# Designing a minibinder against adenylate kinase

A site built to hold nucleotides poses a difficult chemical problem. Its arginines lie close to aspartates, exposed backbone groups and hydrophobic side chains, so a charge that attracts one neighbor may repel the next. Every polar group that a binder buries there also needs a partner to replace the water it loses.

The target is adenylate kinase from Leptospira borgpetersenii serovar Hardjo-bovis: MKNIIFMGPPGAGKGTQAKILCARLSIPQISTGDILREAVKNQTPMGIEAKRYMDAGDLVPDSVVIGIIKDRIREADCKNGFLLDGFPRTVEQADALDALLKNEGKSIDKAINLEVPDGELLKRLLGRAEIEGRADDNEATIKNRLDNYNKKTLPLLDFYAAQKKLSQVNGVGTLEEVTSLIQRELV

The starting design is a helical minibinder of 80 residues: SKLLEVYNFMKEIIKKLKPKRIENFNDAFDEFIEYHGEEIEEAGKKSLEALIEAFAEYLIYDYGVPSKKLREAVEKGLKQ

This is the structural model for those sequences.
């Protein structure tokens, strides 16, 4: 069973790698936004609860998001595990996820962080902004975005490192080279 | 490009709404591109409006942007 958390800064390529990895492991990629949307659409008990907050203009509480994840990971396609991306984003959310999984007799097996040097990320993001014509996203603003990401993600990385579950994977290389490095960490 | 039009359209709306969980709009937009490539490709083939709607849903569900306010602002912007 492979229960995986996927992390990485913008420009690291984690979306592409997550898709490839999930296909190879025959596990679903679970986006909390997608499962929340599906729960709302299908009017599940948790979806109805979430909709009340959304209609009131409120944030959906972590407890409701956790409940939707619980229902999702019980589905048959999660029998071999799952990959969560976009959640957790904070240590508080990571704690709540661990508590949920423990009550289900499960745990996170690995947290994968794609590492790309800040200089390489800057190059990638600046090139994207130029190609897309986003004039307000320049070297200074991109550097600030990366600095803020690094500061916010550090506690989450420390959380999984303290559990001996963090794998720092070199995100520089061809798609296959990076995928192979990730899979090596899951053996 | 359609992505630039979506970016500019939604940037003005988010600038006015100032939702709590979007600290940097460009981060949210780049995440949308990175996570939803297939949805973006499919919506972009249909229309600019479909692509705007896809990004709006991403912001609602992944960033908790108030659904009613965002949908109303998008509808107003599309009528112009």
């Amino acid at each position: 069973m492979k229960n995986i958390i996927f992390m990485g800064p913008p420009g690291a390529g984690k979306g592409t790698q997550a898709k490839i990895l999930c296909a190879r492991l025959s596990i679903p990629q679970i986006s909390t936004g997608d499962i929340l949307r599906e729960a709302v659409k299908n009017q599940t008990p948790m979806g109805i609860e979430a909709k009340r907050y959304m209609d009131a203009g409120d944030l959906v509480p972590d407890s409701v998001v956790i409940g939707i994840i619980k229902d999702r990971i019980r589905e048959a396609d999660c029998k071999n595990g799952f990959l969560l991306d976009g959640f957790p984003r904070t240590v508080e959310q990571a704690d709540a996820l661990d508590a949920l999984l423990k009550n289900e007799g499960k745990s996170i097996d690995k947290a994968i962080n794609l590492e790309v040097p800040d200089g390489e990320l800057l190059k990638r993001l600046l090139g994207r902004a130029e190609i897309e014509g986003r004039a307000d996203d320049n070297e200074a603003t991109i550097k600030n975005r990366l600095d803020n990401y690094n500061k916010k993600t550090l506690p989450l990385l420390d959380f999984y490192a303290a559990q001996k579950k963090l794998s720092q994977v070199n995100g520089v290389g061809t798609l296959e080279e990076v995928t192979s490095l990730i899979q090596r960490e899951l053996v | 490009s359609k992505l630039l039009e979506v970016y500019n359209f939604m940037k003005e709306i988010i600038k006015k709404l100032k939702p709590k969980r979007i600290e940097n709009f460009n981060d949210a937009f780049d995440e949308f591109i990175e996570y939803h490539g297939e949805e973006i490709e499919e919506a972009g083939k249909k229309s600019l409006e479909a692509l705007i709607e896809a990004f709006a849903e991403y912001l609602i569900y992944d960033y908790g942007v108030p659904s009613k306010k965002l949908r109303e602002a998008v509808e107003k912007g599309l009528k112009q």

Every structure and binding outcome described here comes from computation rather than experiment.

In the starting model, the binder's second helix presents Asp27, Asp30, Glu31 and Glu34 to target arginines 89, 128, 134 and 145. The first helix reaches target Asp136, while Tyr61 on the third rests against target Gly33, Leu36, Arg37 and Met54. Each candidate is made from the best design so far, called the parent sequence, and is compared with it. Mutations always refer to the binder.

## Glu23Asp, Ile33Lys and Asp62Met

With these three mutations, predicted binding stays put. In a binder loop, Asp23 preserves the salt bridge to target Lys152. On the second helix, Lys33 pairs with target Glu132 but also approaches Arg128 and Arg134, so attraction and repulsion may cancel. Met62, on the third helix, only grazes the target. The parent sequence is retained.

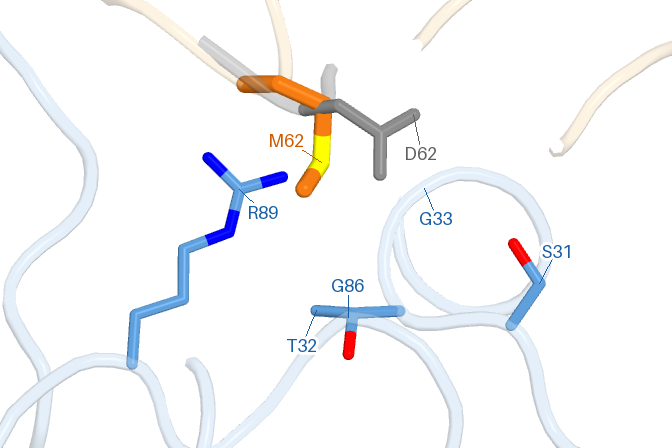
Asp62Met, with the old side chain in gray, the new one in orange, and target residues including Ser31, Gly33 and Arg89 in blue. Here and below, any dashes link polar atoms that lie close in one sampled model; the text counts only contacts that most of the models share.

## Asn26Asp, Ala28Val and Gly77Ala

When this candidate is modeled, the complex is destabilized. No reliable pose emerges, so its contacts cannot be read. In the parent sequence, Asn26 on the second helix hydrogen-bonds to target Asp137, whereas positions 28 and 77 have no lasting partner. Repulsion between two aspartates is a plausible cause, although the mutations are not separated. None is kept.

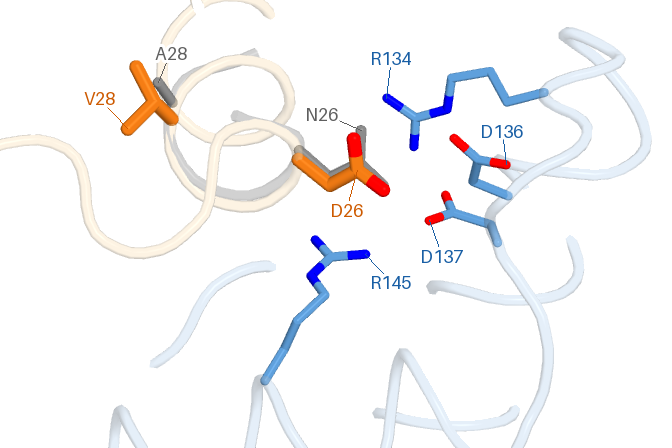
Asn26Asp and Ala28Val, with target Arg134, Asp136, Asp137 and Arg145.

## Asn26Ser, Lys45Glu and Gly64Asn

The binder bearing these mutations is predicted to perform like the parent sequence. Its Ser26, small and polar like asparagine, still hydrogen-bonds to target Asp137, and its Glu45 makes no steady contact. Asn64, in a binder loop, settles against target Leu59, but binder Glu34 loses its hydrogen bond to the backbone of target Gly11. Gains and losses may balance, and the set is dropped.

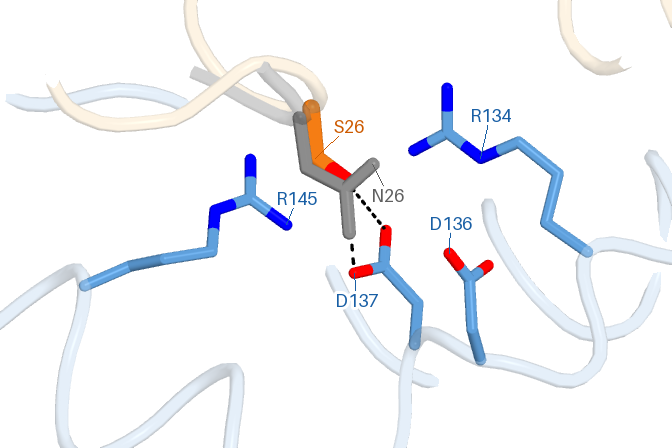
Asn26Ser, with target Arg134, Asp136, Asp137 and Arg145.

## His36Lys

Relative to the parent sequence, His36Lys seems to favor complex formation in the model. The histidine, on the second helix, only brushes target Asp34, whereas lysine forms a salt bridge with it. Lysine is longer and, unlike histidine, reliably charged near neutral pH, which probably explains the gain. Binder Leu4 and Asp30 also pick up contacts with target Gly133 and Arg128, respectively. The mutation is carried forward.

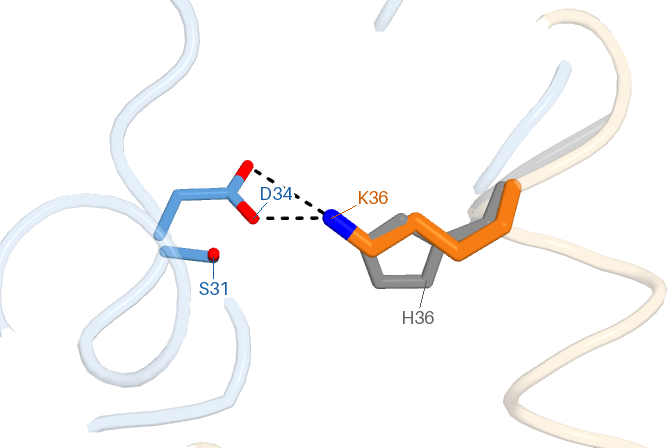
His36Lys, with target Ser31 and Asp34.

## Ala28Val, Tyr35Lys and Gly64Asn

For this combination, predicted binding goes up. On the second helix, Tyr35 lies against target Lys14, Gly15 and Asp85; its replacement forms a salt bridge with Asp85, despite nearby target Arg89. Binder Asn64 meets target Leu59 and Val60 and hydrogen-bonds to the Val60 backbone, using an amide that glycine lacks. Binder Val28 has no steady partner. Either new polar contact could contribute, but the credit cannot be divided. All three mutations enter the parent sequence.

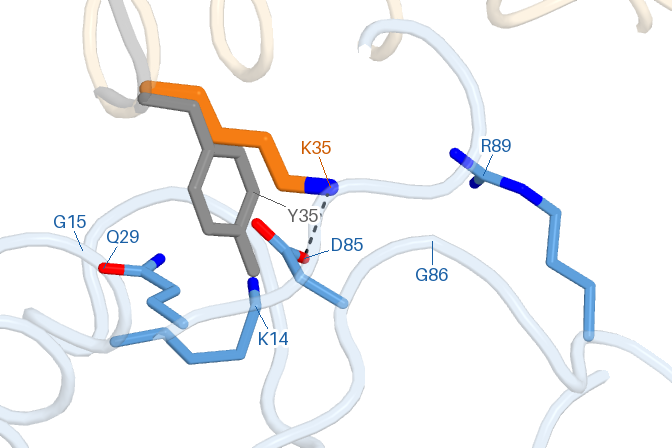
Tyr35Lys, with target residues including Lys14, Asp85 and Arg89.

## Glu53Leu

When Glu53Leu is modeled, the complex is essentially unaffected. Neither side chain at this third-helix position holds a contact with the target. Elsewhere, binder Ser67 gains target Met54 while binder Glu57 loses its salt bridge to target Arg37, among shifts that apparently offset one another. The parent sequence stands.

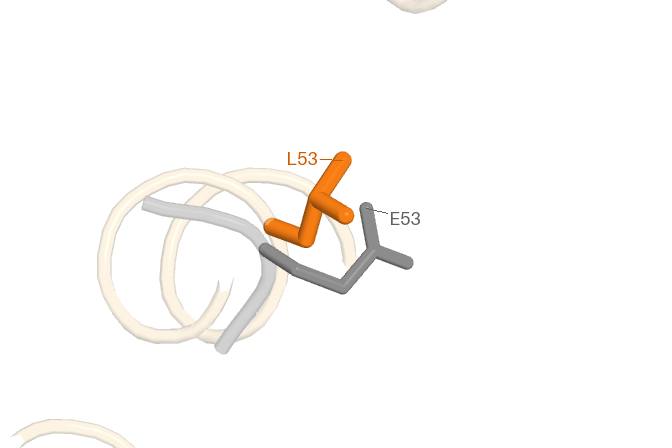
Glu53Leu, with no target residue near enough to be drawn.

## Asn26Arg

The binder bearing Asn26Arg is predicted to underperform the parent sequence. Arginine forms salt bridges with target Asp136 and Asp137, but the original hydrogen bonds to target Asp137 and Arg145 disappear, as does the bond from binder Tyr7 to Asp136. The long side chain may disturb a closely fitted polar network, which complementary charge cannot make up for. Asparagine stays.

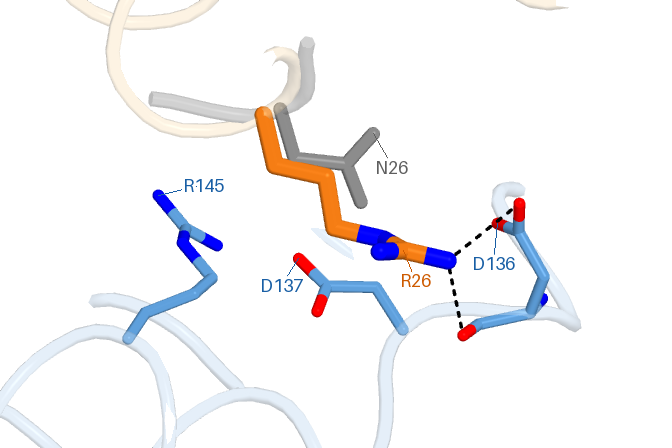
Asn26Arg, with target Asp136, Asp137 and Arg145.

## Glu12Arg, Phe32Trp and Glu53Leu

Relative to the parent sequence, these mutations are predicted to favor complex formation. They lie on the first, second and third helices, and none touches the target consistently before or after. Binder Asp27 gains a contact with target Pro10, and binder Ser67 with target Met54, but the contacts offer no direct explanation. Since Glu53Leu alone is neutral, the gain presumably needs at least one of the others. All three are kept.

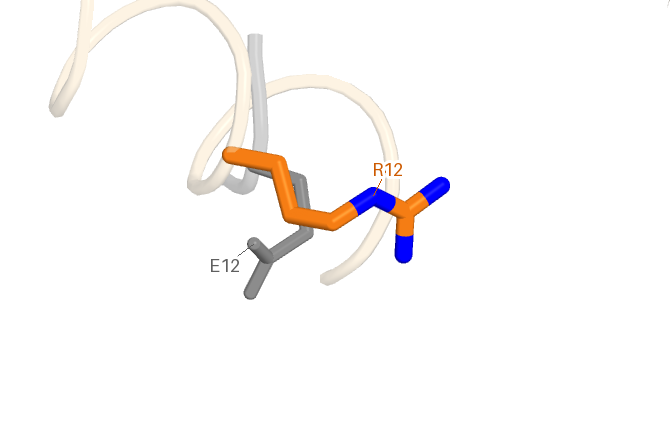
Glu12Arg, with no target residue near enough to be drawn.

## Asn64Trp

With Asn64Trp, predicted binding goes down. Tryptophan extends the loop's contacts from target Leu59 and Val60 to Leu36 and Val65, but gives up the hydrogen bond to the Val60 backbone. Although this patch is hydrophobic, satisfying its backbone may matter more than covering its side chains. The mutation is discarded.

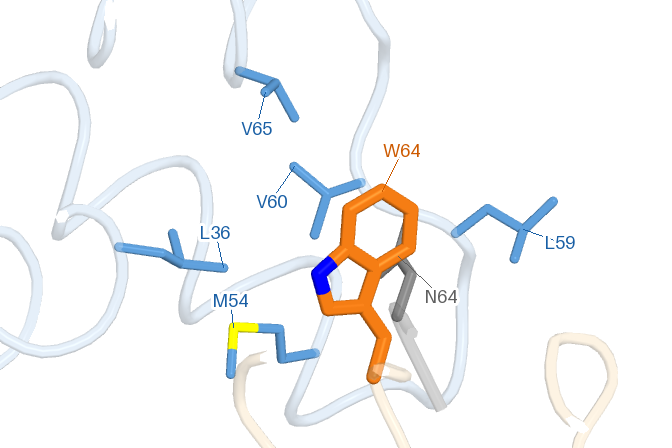
Asn64Trp, with target Leu36, Met54, Leu59, Val60 and Val65.

## Tyr7Lys, Glu23Tyr and Lys35Tyr

When this candidate is modeled, the complex is greatly destabilized. The new tyrosines at binder positions 23 and 35 still touch target Lys152 and Asp85, respectively, but cannot keep the salt bridges. On the first helix, Lys7 pairs with target Asp136 and Asp137, yet puts a positive charge beside Arg134, where the aromatic ring previously rested. Lost ion pairs and new repulsion may both contribute. The parent sequence is unchanged.

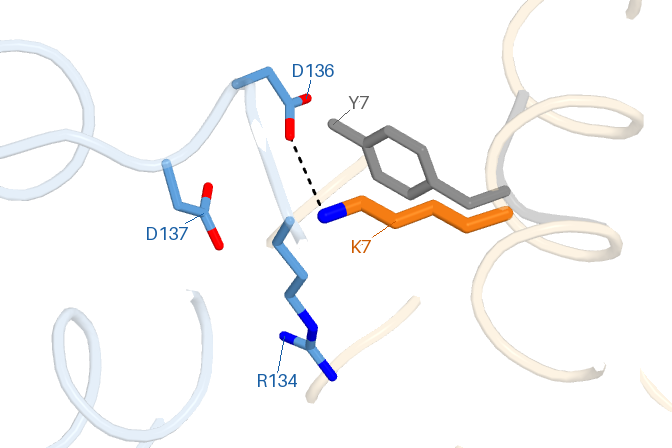
Tyr7Lys, with target Arg134, Asp136 and Asp137.

## Lys11His

The binder bearing Lys11His performs like the parent sequence in the prediction. This first-helix position loses its salt bridge to target Asp136, and binder Tyr7 also lets go of that residue. Either these contacts contribute little, or gains such as a hydrogen bond from binder Ser67 to the target Met54 backbone compensate. Lysine is retained.

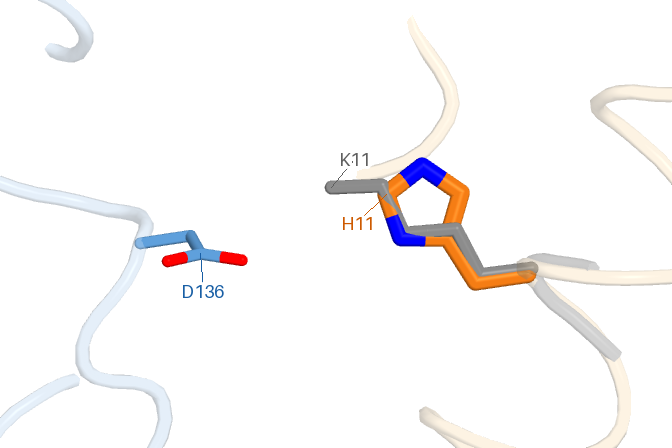
Lys11His, with target Asp136.

## Arg21Tyr

Relative to the parent sequence, Arg21Tyr seems to favor the modeled complex slightly. This loop residue exchanges a salt bridge with the target's Asp62 for contact with target Leu59. Covering a leucine with an aromatic ring may be worth a little more than an ion pair that competes with water. The mutation is carried forward.

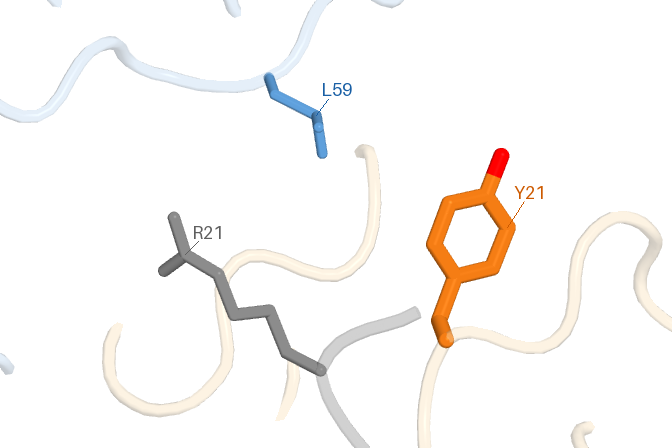
Arg21Tyr, with target Leu59 and the old binder superimposed on the new pose.

## Asn26Tyr, Glu34Leu and Tyr63Ser

For this set, predicted binding goes down sharply. On the second helix, Glu34 pairs with target Arg128 and hydrogen-bonds to the Gly11 backbone; leucine does neither and simply touches target Gly15. On the third helix, Ser63 loses the tyrosine's hydrogen bond and packing with target Arg89. Binder Tyr26 bonds to target Asp136 instead of Asp137. Depriving the arginines of these partners is a likely cost, though no mutation is isolated. All are rejected.

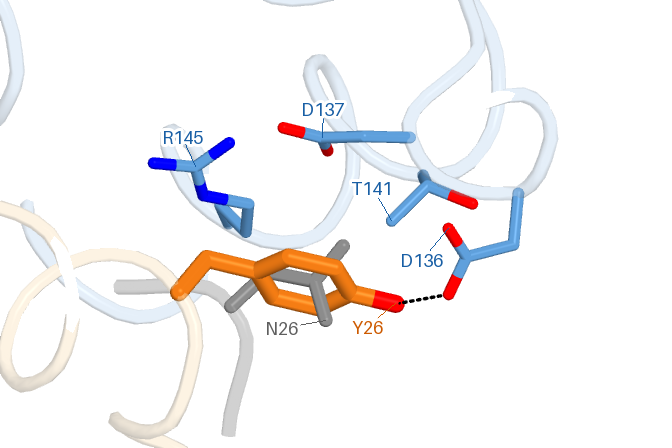
Asn26Tyr, with target Asp136, Asp137, Thr141 and Arg145.

## Asn24Gln, Glu34His and Lys35His

When these mutations are modeled, the complex is strongly destabilized. The binder cannot be placed with confidence, so only the old contacts offer clues. Its loop residue Asn24 scarcely reaches target Asn148, but its Glu34 and Lys35 pair with target Arg128 and Asp85. Largely neutral histidines would probably sustain neither salt bridge. The candidate is set aside.

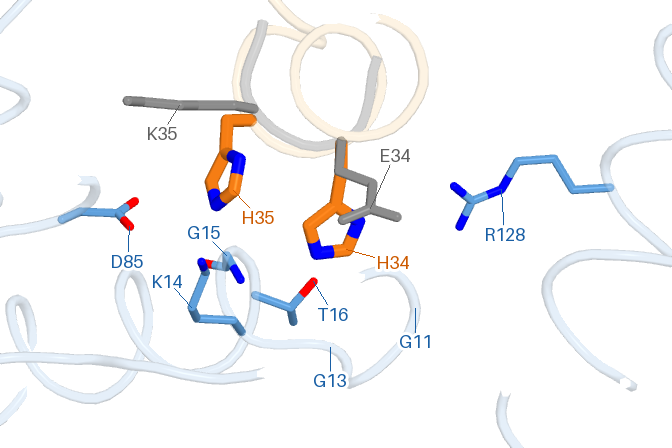
Glu34His and Lys35His, with target residues including Gly11, Lys14, Asp85 and Arg128.

## Asp27Gln

The binder bearing Asp27Gln is expected to underperform the parent sequence. Glutamine at this second-helix position still touches target Pro10 and also reaches Tyr149, but the salt bridge to target Arg145 is gone. This single mutation suggests that the charge is worth more than the added surface. Aspartate stays.

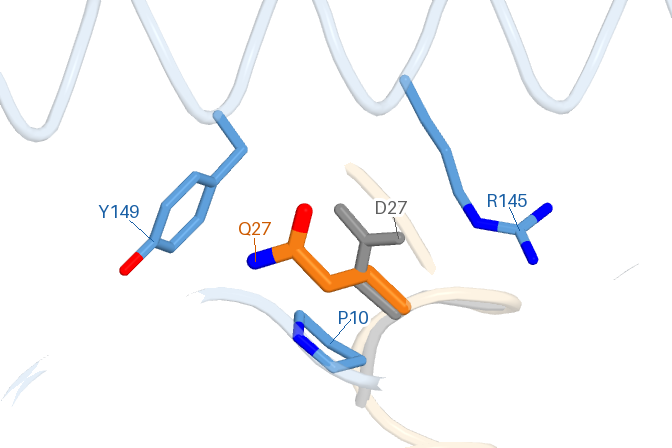
Asp27Gln, with target Pro10, Arg145 and Tyr149.

## Asn26Ser, Val28Ala and Ala54Phe

Relative to the parent sequence, this combination is computed to disfavor complex formation. Binder Ser26 still touches target Arg145 but lacks the hydrogen bond to Asp137 that it keeps in the earlier, neutral candidate. Binder Glu34 also loses its bond to target Gly11 and its packing against Arg128. Binder positions 28 and 54 have no steady contacts but could act indirectly, so serine alone cannot be blamed. None is adopted.

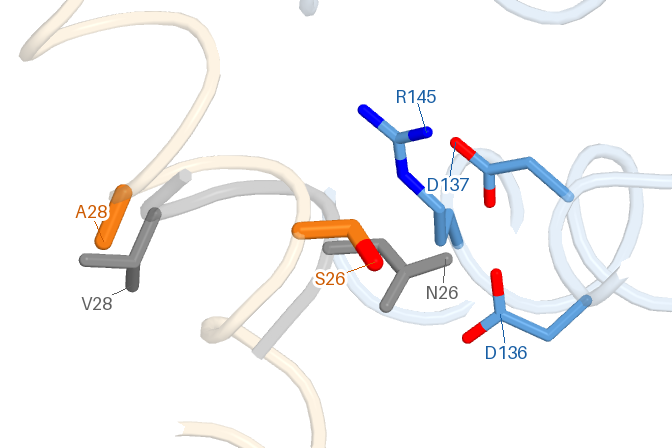
Asn26Ser and Val28Ala, with target Asp136, Asp137 and Arg145.

## Asn64Phe

With Asn64Phe, computed binding goes down. The ring lies against target Leu36, Val60 and Val65 but cannot hydrogen-bond to the Val60 backbone. Binder Glu31 also loses its salt bridge to target Arg89. As with tryptophan, extra hydrophobic contact apparently fails to repay the polar losses, and the parent sequence stands.

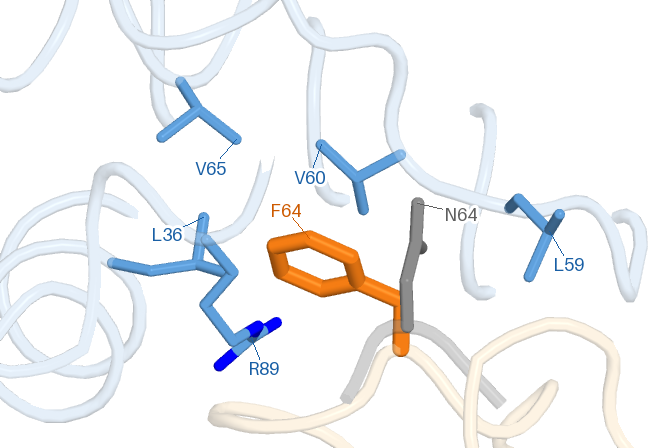
Asn64Phe, with target Leu36, Leu59, Val60, Val65 and Arg89.

## Asn64Tyr

When Asn64Tyr is modeled, the complex is severely destabilized. Tyrosine touches target Leu36 and Val65 but leaves both Leu59 and Val60. Binder Glu31 loses its salt bridge to target Arg89, and binder Lys35 its hydrogen bond to target Ser31. The hydroxyl does not restore the backbone bond, and the fuller departure from Val60 may explain why this ring fares worst. Asparagine is retained.

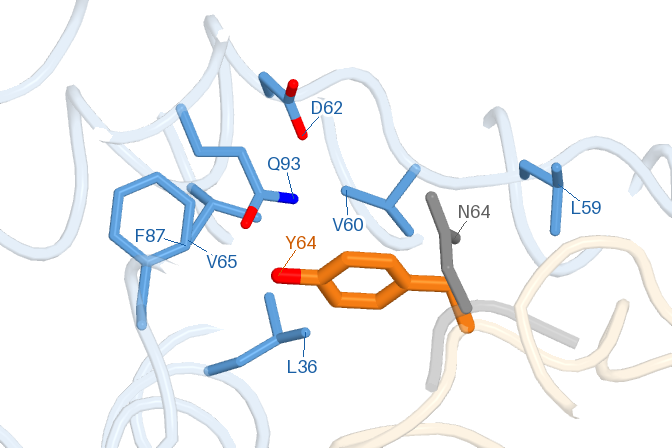
Asn64Tyr, with target residues including Leu36, Leu59, Val60 and Val65.

## The final design

The best design overall is the Arg21Tyr candidate, which also carries Glu12Arg, Ala28Val, Phe32Trp, Tyr35Lys, His36Lys, Glu53Leu and Gly64Asn. It is predicted to bind far better than the starting design, with a confidently modeled interface.

Its sequence is: SKLLEVYNFMKRIIKKLKPKYIENFNDVFDEWIEKKGEEIEEAGKKSLEALILAFAEYLIYDYNVPSKKLREAVEKGLKQ

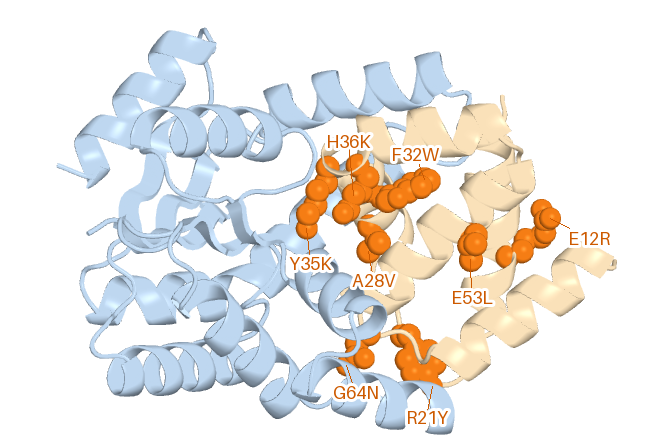
The final complex, with the target in pale blue, the binder in pale orange, and side chains that differ from the start as orange spheres.

## What this target wants from a binder

The predictions favor a second helix whose charges complement the target locally. Binder Asp27, Asp30, Glu31 and Glu34 serve the target's arginines, while binder Lys35 and Lys36 meet target Asp85 and Asp34. Single mutations support the acid at 27 and the lysine at 36. The evidence for 34 and 35 comes from combinations, and that for 30 and 31 from modeled contacts alone.

Around this helix, the favored design rests tyrosines on the target: Tyr7 on target Arg134, Tyr21 on target Leu59, Tyr61 on the patch around target Leu36, and Tyr63 on target Arg89. Only Tyr21 is tested alone, and its predicted benefit is slight. Binder positions 26 and 64 fare best with compact polar side chains, here asparagines, that hydrogen-bond to target Asp137 and the target Val60 backbone.

The predictions disfavor aromatic rings at binder position 64, arginine at 26, and candidates that remove the charges at 27, 34 or 35. At this site, a side chain that touches more of the target is often a poor exchange for a well-placed hydrogen bond or salt bridge.